The target is an alphaproteobacterial protein annotated as containing a glucosamine inositolphosphorylceramide transferase 1 N-terminal domain; the sequence here may cover just one domain. Its site combines aromatic and aliphatic side chains on strands with loops bearing histidines and charged residues.

Target sequence: MTKVDLPKDPWSISIYTGESPLSLSPHPDIAHPALGRAQVNDVPASFIADPFFLHHGNAWHLFFEILNHDRGLGEIGYASSPDVLHWTYQGVVLREAFHLSYPLVFEHAGEIYMVPETLGAGAVRLYRAEPFPMHWVHVADLLSGTLADPTPFHFSGRWWMFGCDTPHTHDHLSLFHADHLFGPWHPHPANPIVARDNRRARPAGRVVSINGVLHRFAQDCGQRYGGAVRAFAISQLTADTYREQECPNNPVLSAAGAGWNGKGMHHVDAQQQSSSRWIAVVDGICHA

Starting minibinder, 85 residues: MTPKEKLKAYYERSGIFVPKFMGRDSILLPIDDDDDDEDALKAAFQKELAKVGLGVMLYGNYFVVYGKDPNDDDAKAKLESLLAS

Co-folded model of the target and the binder:
């Protein structure tokens, strides 16, 4: 490990659960955080953050950003668990000549894909597992340009993607749509979905459906980057119209005031397990 | 210490260059002293960094020094020039 002074208790990752992704709480059987940089043993890690996971083949598969301080680049790490309680780090699975973060993984048409943030590529890249979970191949560019935290989802027979097109100021949100995952992708006529509002614009995890209503998550960057997560219910989504309402109990995730997430939280990937049970991976930063 | 001397200390101890971090070539400076007033230091650093066309923001437990021109890749050289003077 290089002799770089590291921040005390950097971003780390844990597991929340609840009856809704709008009312999550720490998993009761975990000594939080569930995973930190100390478990990363193949590269010199400054922090880990931006977790996404999915259940596949009777295991949970967790992908996350690792800042490799020898390379000065974000890379994508992988850990697995049979039960979300006991995680085994398995190594870096994706690296490029530019910074990677936000490794959103999803299943589609019998394949498993990832859309990470790839600002340095000048494109939103689509990767496919070949094979899942350890090997990933760049198979398409979905959009040209720089889009932070690209968040694709499938709804009502169409593909959609949110992204923050102001990666430096975090205050402008655009929406895109396509008939097929591989495109062509088109900007939504209601863009910008959010303008000049860094409390609502930058995506903070996967779009979810709660009792048939889509919800998006946004990072609240109002005080500073990494502060909290807000949720918005999407009441209209067609090729021509978009409407949302802020959820009443925002922020849905925020600083605990002490402990592993005492200073802030900025990410959630929630998955429904049953009609009344959700499980989520989240991140948090220490030192309040 | 002066703000410039403090900035130099942060950079030499632990600066990490990250190209195109949030769309800007950046130097991440880990904050490892809980007693530092992060907001006051950010403001003081901003005054020094503006002299060479650089900005600074807070990102978790990092100061992030960044190039204000997204098309230029000379932020590290600009920072080093400031700190050498």
């Amino acid at each position: 490990m290089t002799k770089v002074d590291l921040p005390k208790d950097p971003w780390s990752i844990s597991i929340y659960t609840g009856e809704s992704p709008l009312s999550l709480s720490p998993h009761p059987d975990i000594a939080h955080p569930a995973l930190g940089r100390a478990q990363v043993n193949d590269v010199p890690a400054s922090f880990i953050a931006d977790p996404f996971f999915l259940h596949h083949g009777n295991a949970w598969h967790l992908f996350f950003e690792i800042l490799n301080h020898d390379r000065g680049l974000g890379e994508i790490g992988y850990a697995s668990s049979p039960d979300v309680l006991h995680w085994t780090y398995q190594g870096v699975v994706l690296r490029e000549a530019f910074h990677l973060s936000y490794p959103l993984v999803f299943e589609h048409a019998g394949e498993i894909y990832m859309v990470p943030e790839t600002l340095g590529a000048g494109a939103v890249r689509l990767y496919r597992a070949e094979p899942f979970p350890m090997h990933w191949v760049h198979v398409a560019d979905l959009l040209s340009g720089t889009l932070a935290d690209p968040t694709p989802f499938h709804f009502s027979g169409r593909w959609w993607m949110f992204g923050c097109d102001t990666p430096h100021t975090h205050d402008h949100l655009s929406l895109f749509h396509a008939d097929h995952l591989f495109g062509p992708w088109h900007p939504h006529p209601a863009n910008p979905i959010v303008a000049r509002d860094n409390r609502r614009a930058r995506p903070a995890g996967r779009v979810v459906s709660i009792n048939g209503v889509l919800h998006r998550f946004a990072q609240d960057c109002g005080q500073r980057y990494g502060g909290a997560v807000r949720a918005f219910a999407i009441s209209q989504l067609t090729a021509d119209t978009y409407r949302e309402q802020e959820c009443p109990n925002n922020p849905v995730l925020s600083a605990a005031g002490a402990g592993w997430n005492g200073k802030g939280m900025h990410h959630v990937d929630a998955q429904q397990q049953s009609s009344s049970r959700w499980i989520a991976v989240v991140d948090g930063i220490c030192h309040a | 210490m002066t703000p410039k001397e403090k900035l130099k200390a942060y950079y030499e101890r632990s600066g990490i260059f990250v190209p195109k971090f949030m769309g800007r070539d950046s130097i991440l400076l880990p904050i490892d002293d809980d007693d530092d007033d992060e907001d006051a230091l950010k403001a003081a650093f901003q005054k020094e960094l503006a002299k060479v066309g650089l900005g600074v923001m807070l990102y978790g437990n990092y100061f992030v020094v960044y190039g204000k021109d997204p098309n230029d890749d000379d932020a590290k050289a600009k920072l080093e020039s400031l700190l050498a003077s």

All structures and binding effects here are computed, not measured, and could be mistaken. Swaps always name binder residues, and each variant is built on and compared with the current lead, initially the starting design.

Variant 1 combines Arg13Lys and Glu38Lys. Arg13, in the binder's first helix, forms a salt bridge with target Asp5, while Glu38, in its second, pairs with target Arg224 and Lys263. The substitutions sharply reduce predicted affinity, and no reliable pose emerges. Lys38 plausibly repels the two basic target residues, though its effect cannot be separated from that of Lys13.

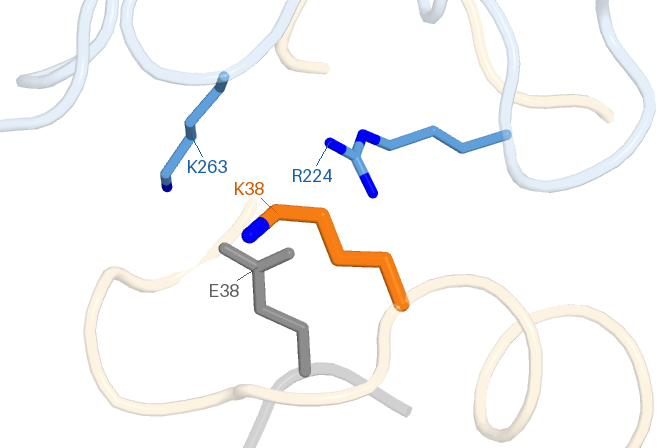
Glu38Lys, with the old side chain in gray, the new one in orange, and target Arg224 and Lys263 in blue. Throughout, dashed lines are the polar contacts of just the one model drawn; the description keeps to bonds found in a majority of the models.

Variant 2 carries Met22Leu and Tyr62Asn. Loop residue Met22 rests against target His170 and Tyr225, and Tyr62, on the fourth strand, against target Pro7 and Phe47. With these swaps, the binder is expected to hold the target far less firmly. Its placement becomes uncertain. Losing methionine's flexible reach, tyrosine's broad ring, or both could be responsible.

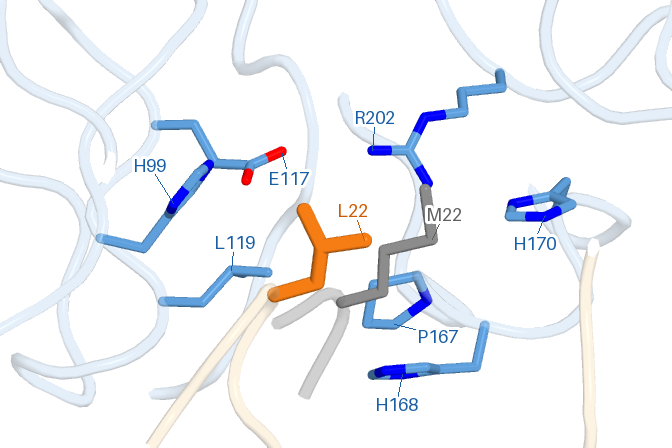
Met22Leu among target residues including His99, Leu119, Pro167 and His170.

Variant 3 makes Pro30Ala and Asp34Glu. Pro30, on the second strand, touches target Pro7, and loop residue Asp34 grazes target Lys8. The modelled interaction benefits, and this becomes the current lead. Ala30 meets both Leu6 and Pro7 of the target, binder Asn61 also reaches that proline, and Glu34 only brushes target Ala288. Alanine may let the strand settle against the target's N-terminal stretch, but this pair alone cannot assign the credit.

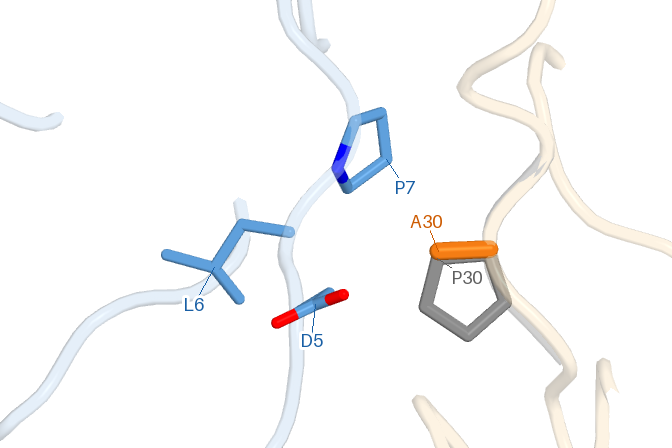
Pro30Ala beside target Asp5, Leu6 and Pro7.

Variant 4 is Tyr10Glu, at a first-helix position with no persistent target contact. The flag on this swap is a predicted affinity gain, and it is carried forward. Glu10 makes no lasting contact either. Binder Asp32 no longer sits near target Asp5, which might ease repulsion, but no direct contact explains the gain.

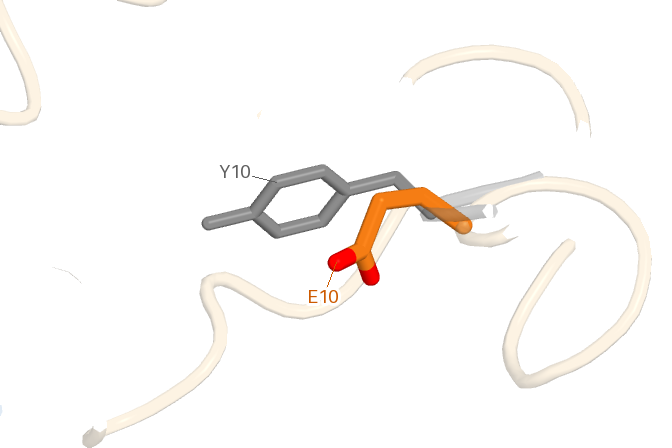
Tyr10Glu, with no target residue near enough to draw.

Variant 5 is Met22Lys, replacing the loop methionine that lies against target His170 and Tyr225. The substitution reduces predicted affinity. In a shifted pose, Lys22 touches target His99 and Leu119 and pairs with target Glu117, but also approaches target Arg202. Binder Arg13 loses target Asp5. The new salt bridge probably fails to repay the cost of confining a charge near another positive group.

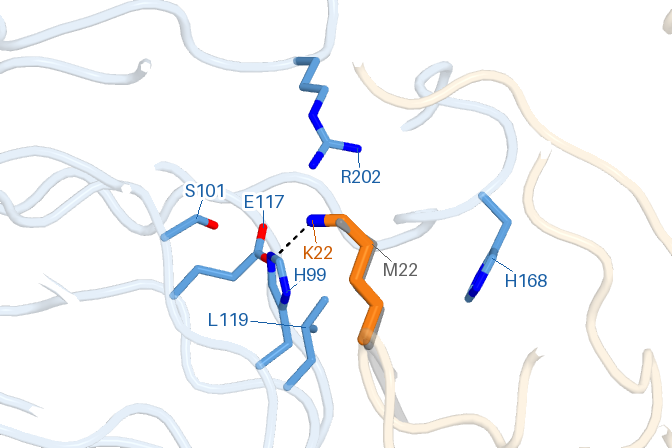
Met22Lys with target His99, Glu117, Leu119 and Arg202, the old binder overlaid on the new pose.

Variant 6 is Lys20Arg, in a loop where lysine just skims target His99 and Leu119. With this swap, the binder is predicted to hold the target about as firmly, and the current lead stays. Arg20 only brushes target Leu119, so a peripheral position seems to accept either base. A new salt bridge from binder Asp33 to target Lys8 brings no evident advantage.

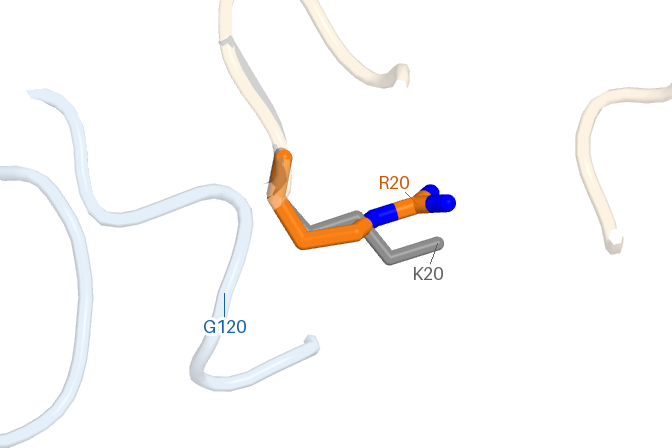
Lys20Arg near target Gly120.

Variant 7 is Ala30Pro, restoring proline where alanine contacts target Leu6 and Pro7. The computed interaction suffers badly. Pro30 keeps no stable contact, and the backbone hydrogen bond between binder Arg13 and target Asp5 disappears. With Glu34 and Glu10 retained, this isolates the value of alanine in the current lead. Proline's constrained backbone and missing amide hydrogen likely suit this strand poorly.

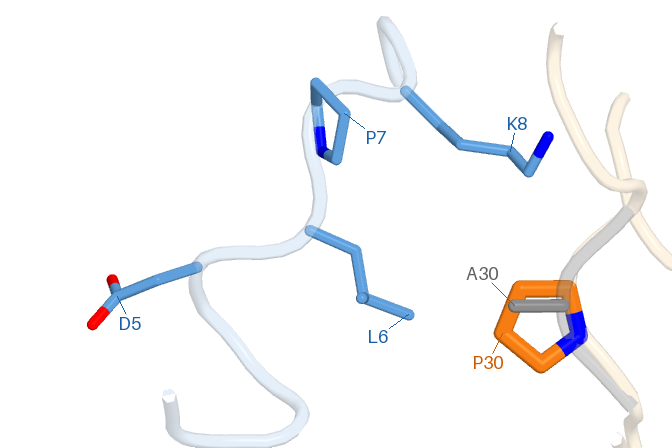
Ala30Pro alongside target Asp5, Leu6, Pro7 and Lys8.

Variant 8 joins Phe21Tyr and Arg24Thr, at loop positions that lean on target His99 and His168, respectively. The flag here is a large predicted affinity loss. No dependable pose is available to inspect. The added hydroxyl may be hard to accommodate, or threonine may be too short to reach the histidine.

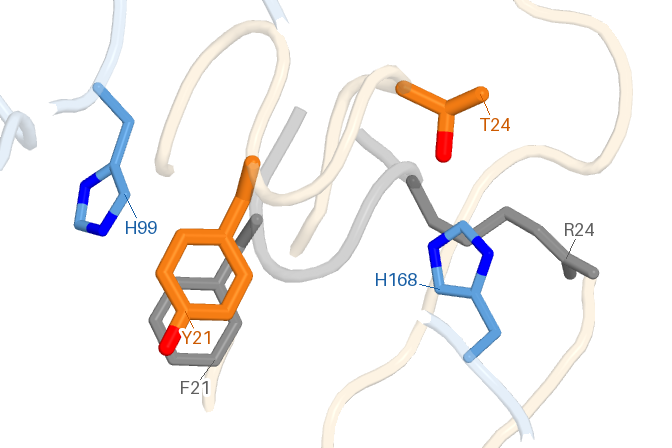
Phe21Tyr and Arg24Thr with target His99 and His168.

Variant 9 is Met57Trp, on the third strand, where methionine meets target His168. The substitution lowers modelled affinity. Trp57 keeps that contact and adds target His170 and Tyr225, but the binder moves and its Arg13 leaves target Asp5. The rigid indole may force a poorer overall fit despite touching more of the target.

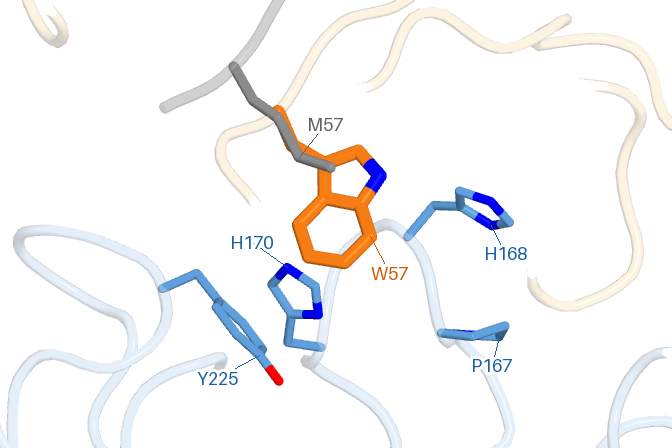
Met57Trp with target Pro167, His168, His170 and Tyr225.

Variant 10 pairs Gly60Arg with Tyr62Phe. The backbone of loop residue Gly60 hydrogen-bonds to target Lys263, and Tyr62 contacts target Pro7 and Phe47. With both swaps, the binder is expected to hold on about as firmly, and neither is kept. The pose changes, with Arg60 reaching target Trp11 and Phe47 and forming salt bridges to target Asp50 and Glu65. Phe62 lies against target Ser46, Phe47 and Leu67. The cost of stripping water from arginine may cancel its gains, or the swaps may offset each other.

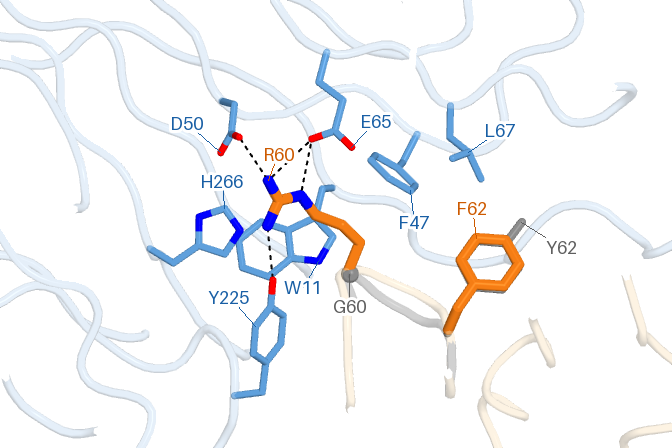
Gly60Arg and Tyr62Phe with target Trp11, Phe47, Asp50, Glu65 and Leu67, the old binder overlaid on the new pose.

Variant 11 is Phe17Trp, on the first strand, where phenylalanine scarcely reaches target Gly72. The predicted interaction suffers. Trp17 is just as marginal, while binder Pro19 loses target Leu73 and binder Asp39 loses its salt bridge to target Arg224. The larger ring may disturb the fit indirectly.

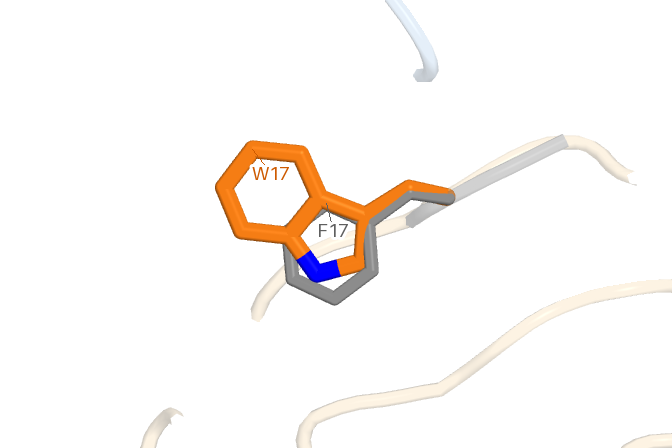
Phe17Trp, with no target residue close enough to show.

Variant 12 is Val18Phe, on the same strand, where valine sits against target Gly72. This swap is flagged for a large loss in computed affinity. Phe18 still meets that glycine, but the binder shifts, separating its Ser14, Pro19 and Met22 from target Asp5, Leu73 and His170, respectively. Packing against glycine means approaching the backbone closely, which probably leaves little room for a ring.

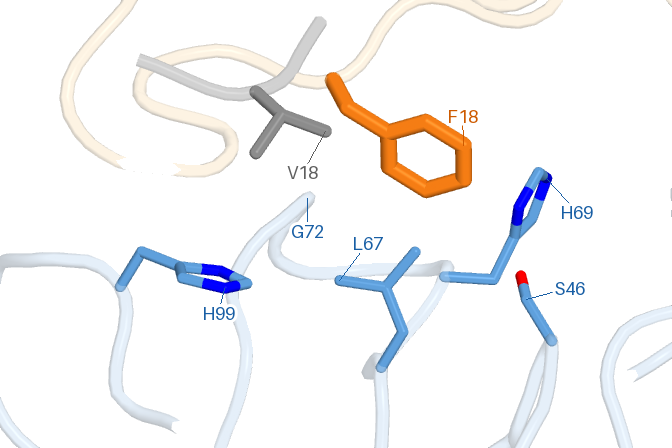
Val18Phe among target Ser46, Leu67, His69, Gly72 and His99.

Variant 13 is Ala30Phe, again replacing the alanine beside target Leu6 and Pro7. The substitution weakens predicted binding. Of those partners, Phe30 retains only Pro7, and binder Arg13 parts from target Asp5. Taken with the proline result, this suggests the position suits a small side chain on an ordinary strand backbone.

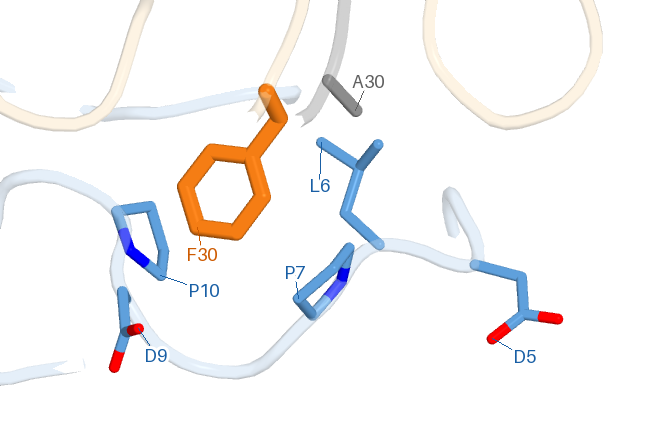
Ala30Phe with target Asp5, Leu6, Pro7, Asp9 and Pro10.

Variant 14 makes Met57Tyr and Tyr59Ser on the third strand. Met57 touches target His168, and Tyr59 nestles among target Trp11, Phe47 and Tyr225. With these swaps, the modelled binder holds the target much less firmly. In a rearranged pose, both new residues contact only target Tyr225, and binder Leu58 gains a backbone hydrogen bond to it. Lost aromatic packing at position 59 is a likely cause, though a ring at 57 may also hurt, as tryptophan does.

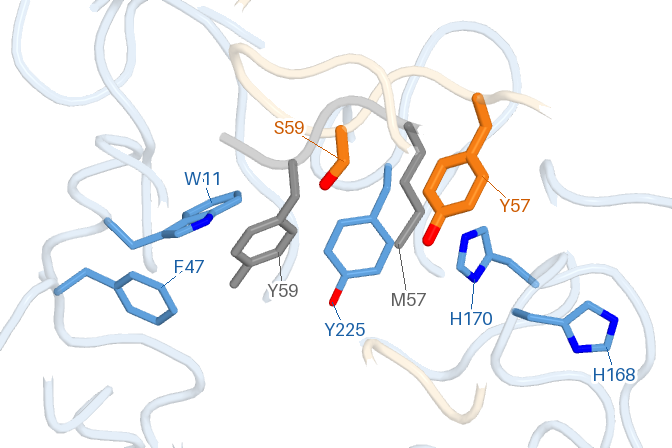
Met57Tyr and Tyr59Ser with target Trp11, Phe47, His168, His170 and Tyr225.

Variant 15 is Gln46Glu, at a second-helix position without sustained target contact. The predicted interaction benefits, and this becomes the current lead. Glu46 also stays off the interface, yet the pose moves: binder Val18 gains target Leu73, binder Met22 gains target Leu119 and Pro167, and binder Arg13 releases target Asp5. The new nonpolar packing may help, but the contacts do not explain how the swap brings it about.

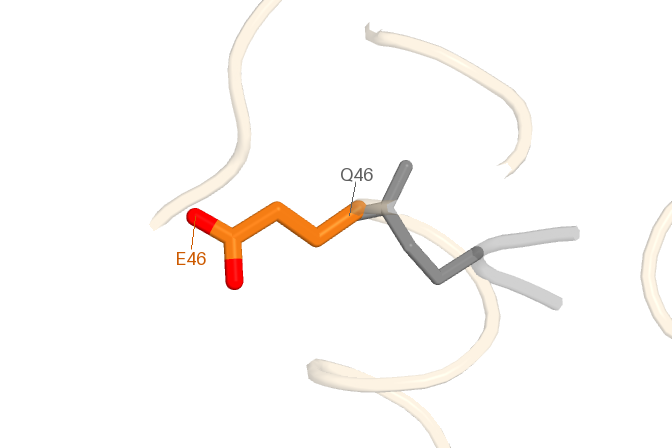
Gln46Glu, with no target residue within drawing range.

Variant 15 is the best design overall, carrying Tyr10Glu, Pro30Ala, Asp34Glu and Gln46Glu. It is predicted to bind far better than the start, and its interface is modelled with confidence.

Final sequence: MTPKEKLKAEYERSGIFVPKFMGRDSILLAIDDEDDDEDALKAAFEKELAKVGLGVMLYGNYFVVYGKDPNDDDAKAKLESLLAS

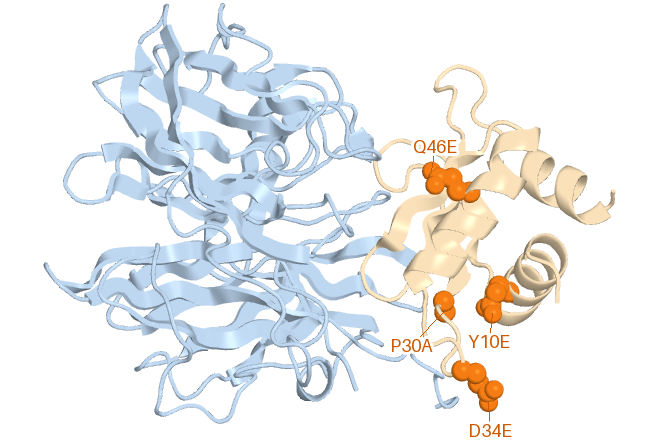
The final complex, with the target in pale blue, the binder in pale orange, and side chains that differ from the start as orange spheres.

The predictions favor compact side chains where the binder's strands approach the target closely: alanine at 30 against target Pro7, and valine at 18 against target Gly72 and Leu73. They favor flexible, nonpolar methionine at 22, by target Leu119 and Pro167, and at 57, by target His168. Away from the interface, they prefer glutamate at 10 and 46, for unclear reasons.

Paired swaps and final contacts give less direct support to aromatic rings at binder positions 21, 59 and 62. Phe21 meets target His99, Tyr59 lies against target Phe47 and Tyr225 while hydrogen-bonding to target Glu65 and His99, and Tyr62 covers target Pro7 and Leu67. Similar evidence favors a long Arg24 beside target His168 and an acid at 38 facing target Arg224 and Lys263.

The changes to avoid, on these predictions, are proline at 30, extra bulk at 17, 18, 30 or 57, and positive charge at 22 and probably 38. The salt bridge from binder Arg13 to target Asp5 appears dispensable, since the best design lacks it, and added contacts alone do not assure better predicted binding.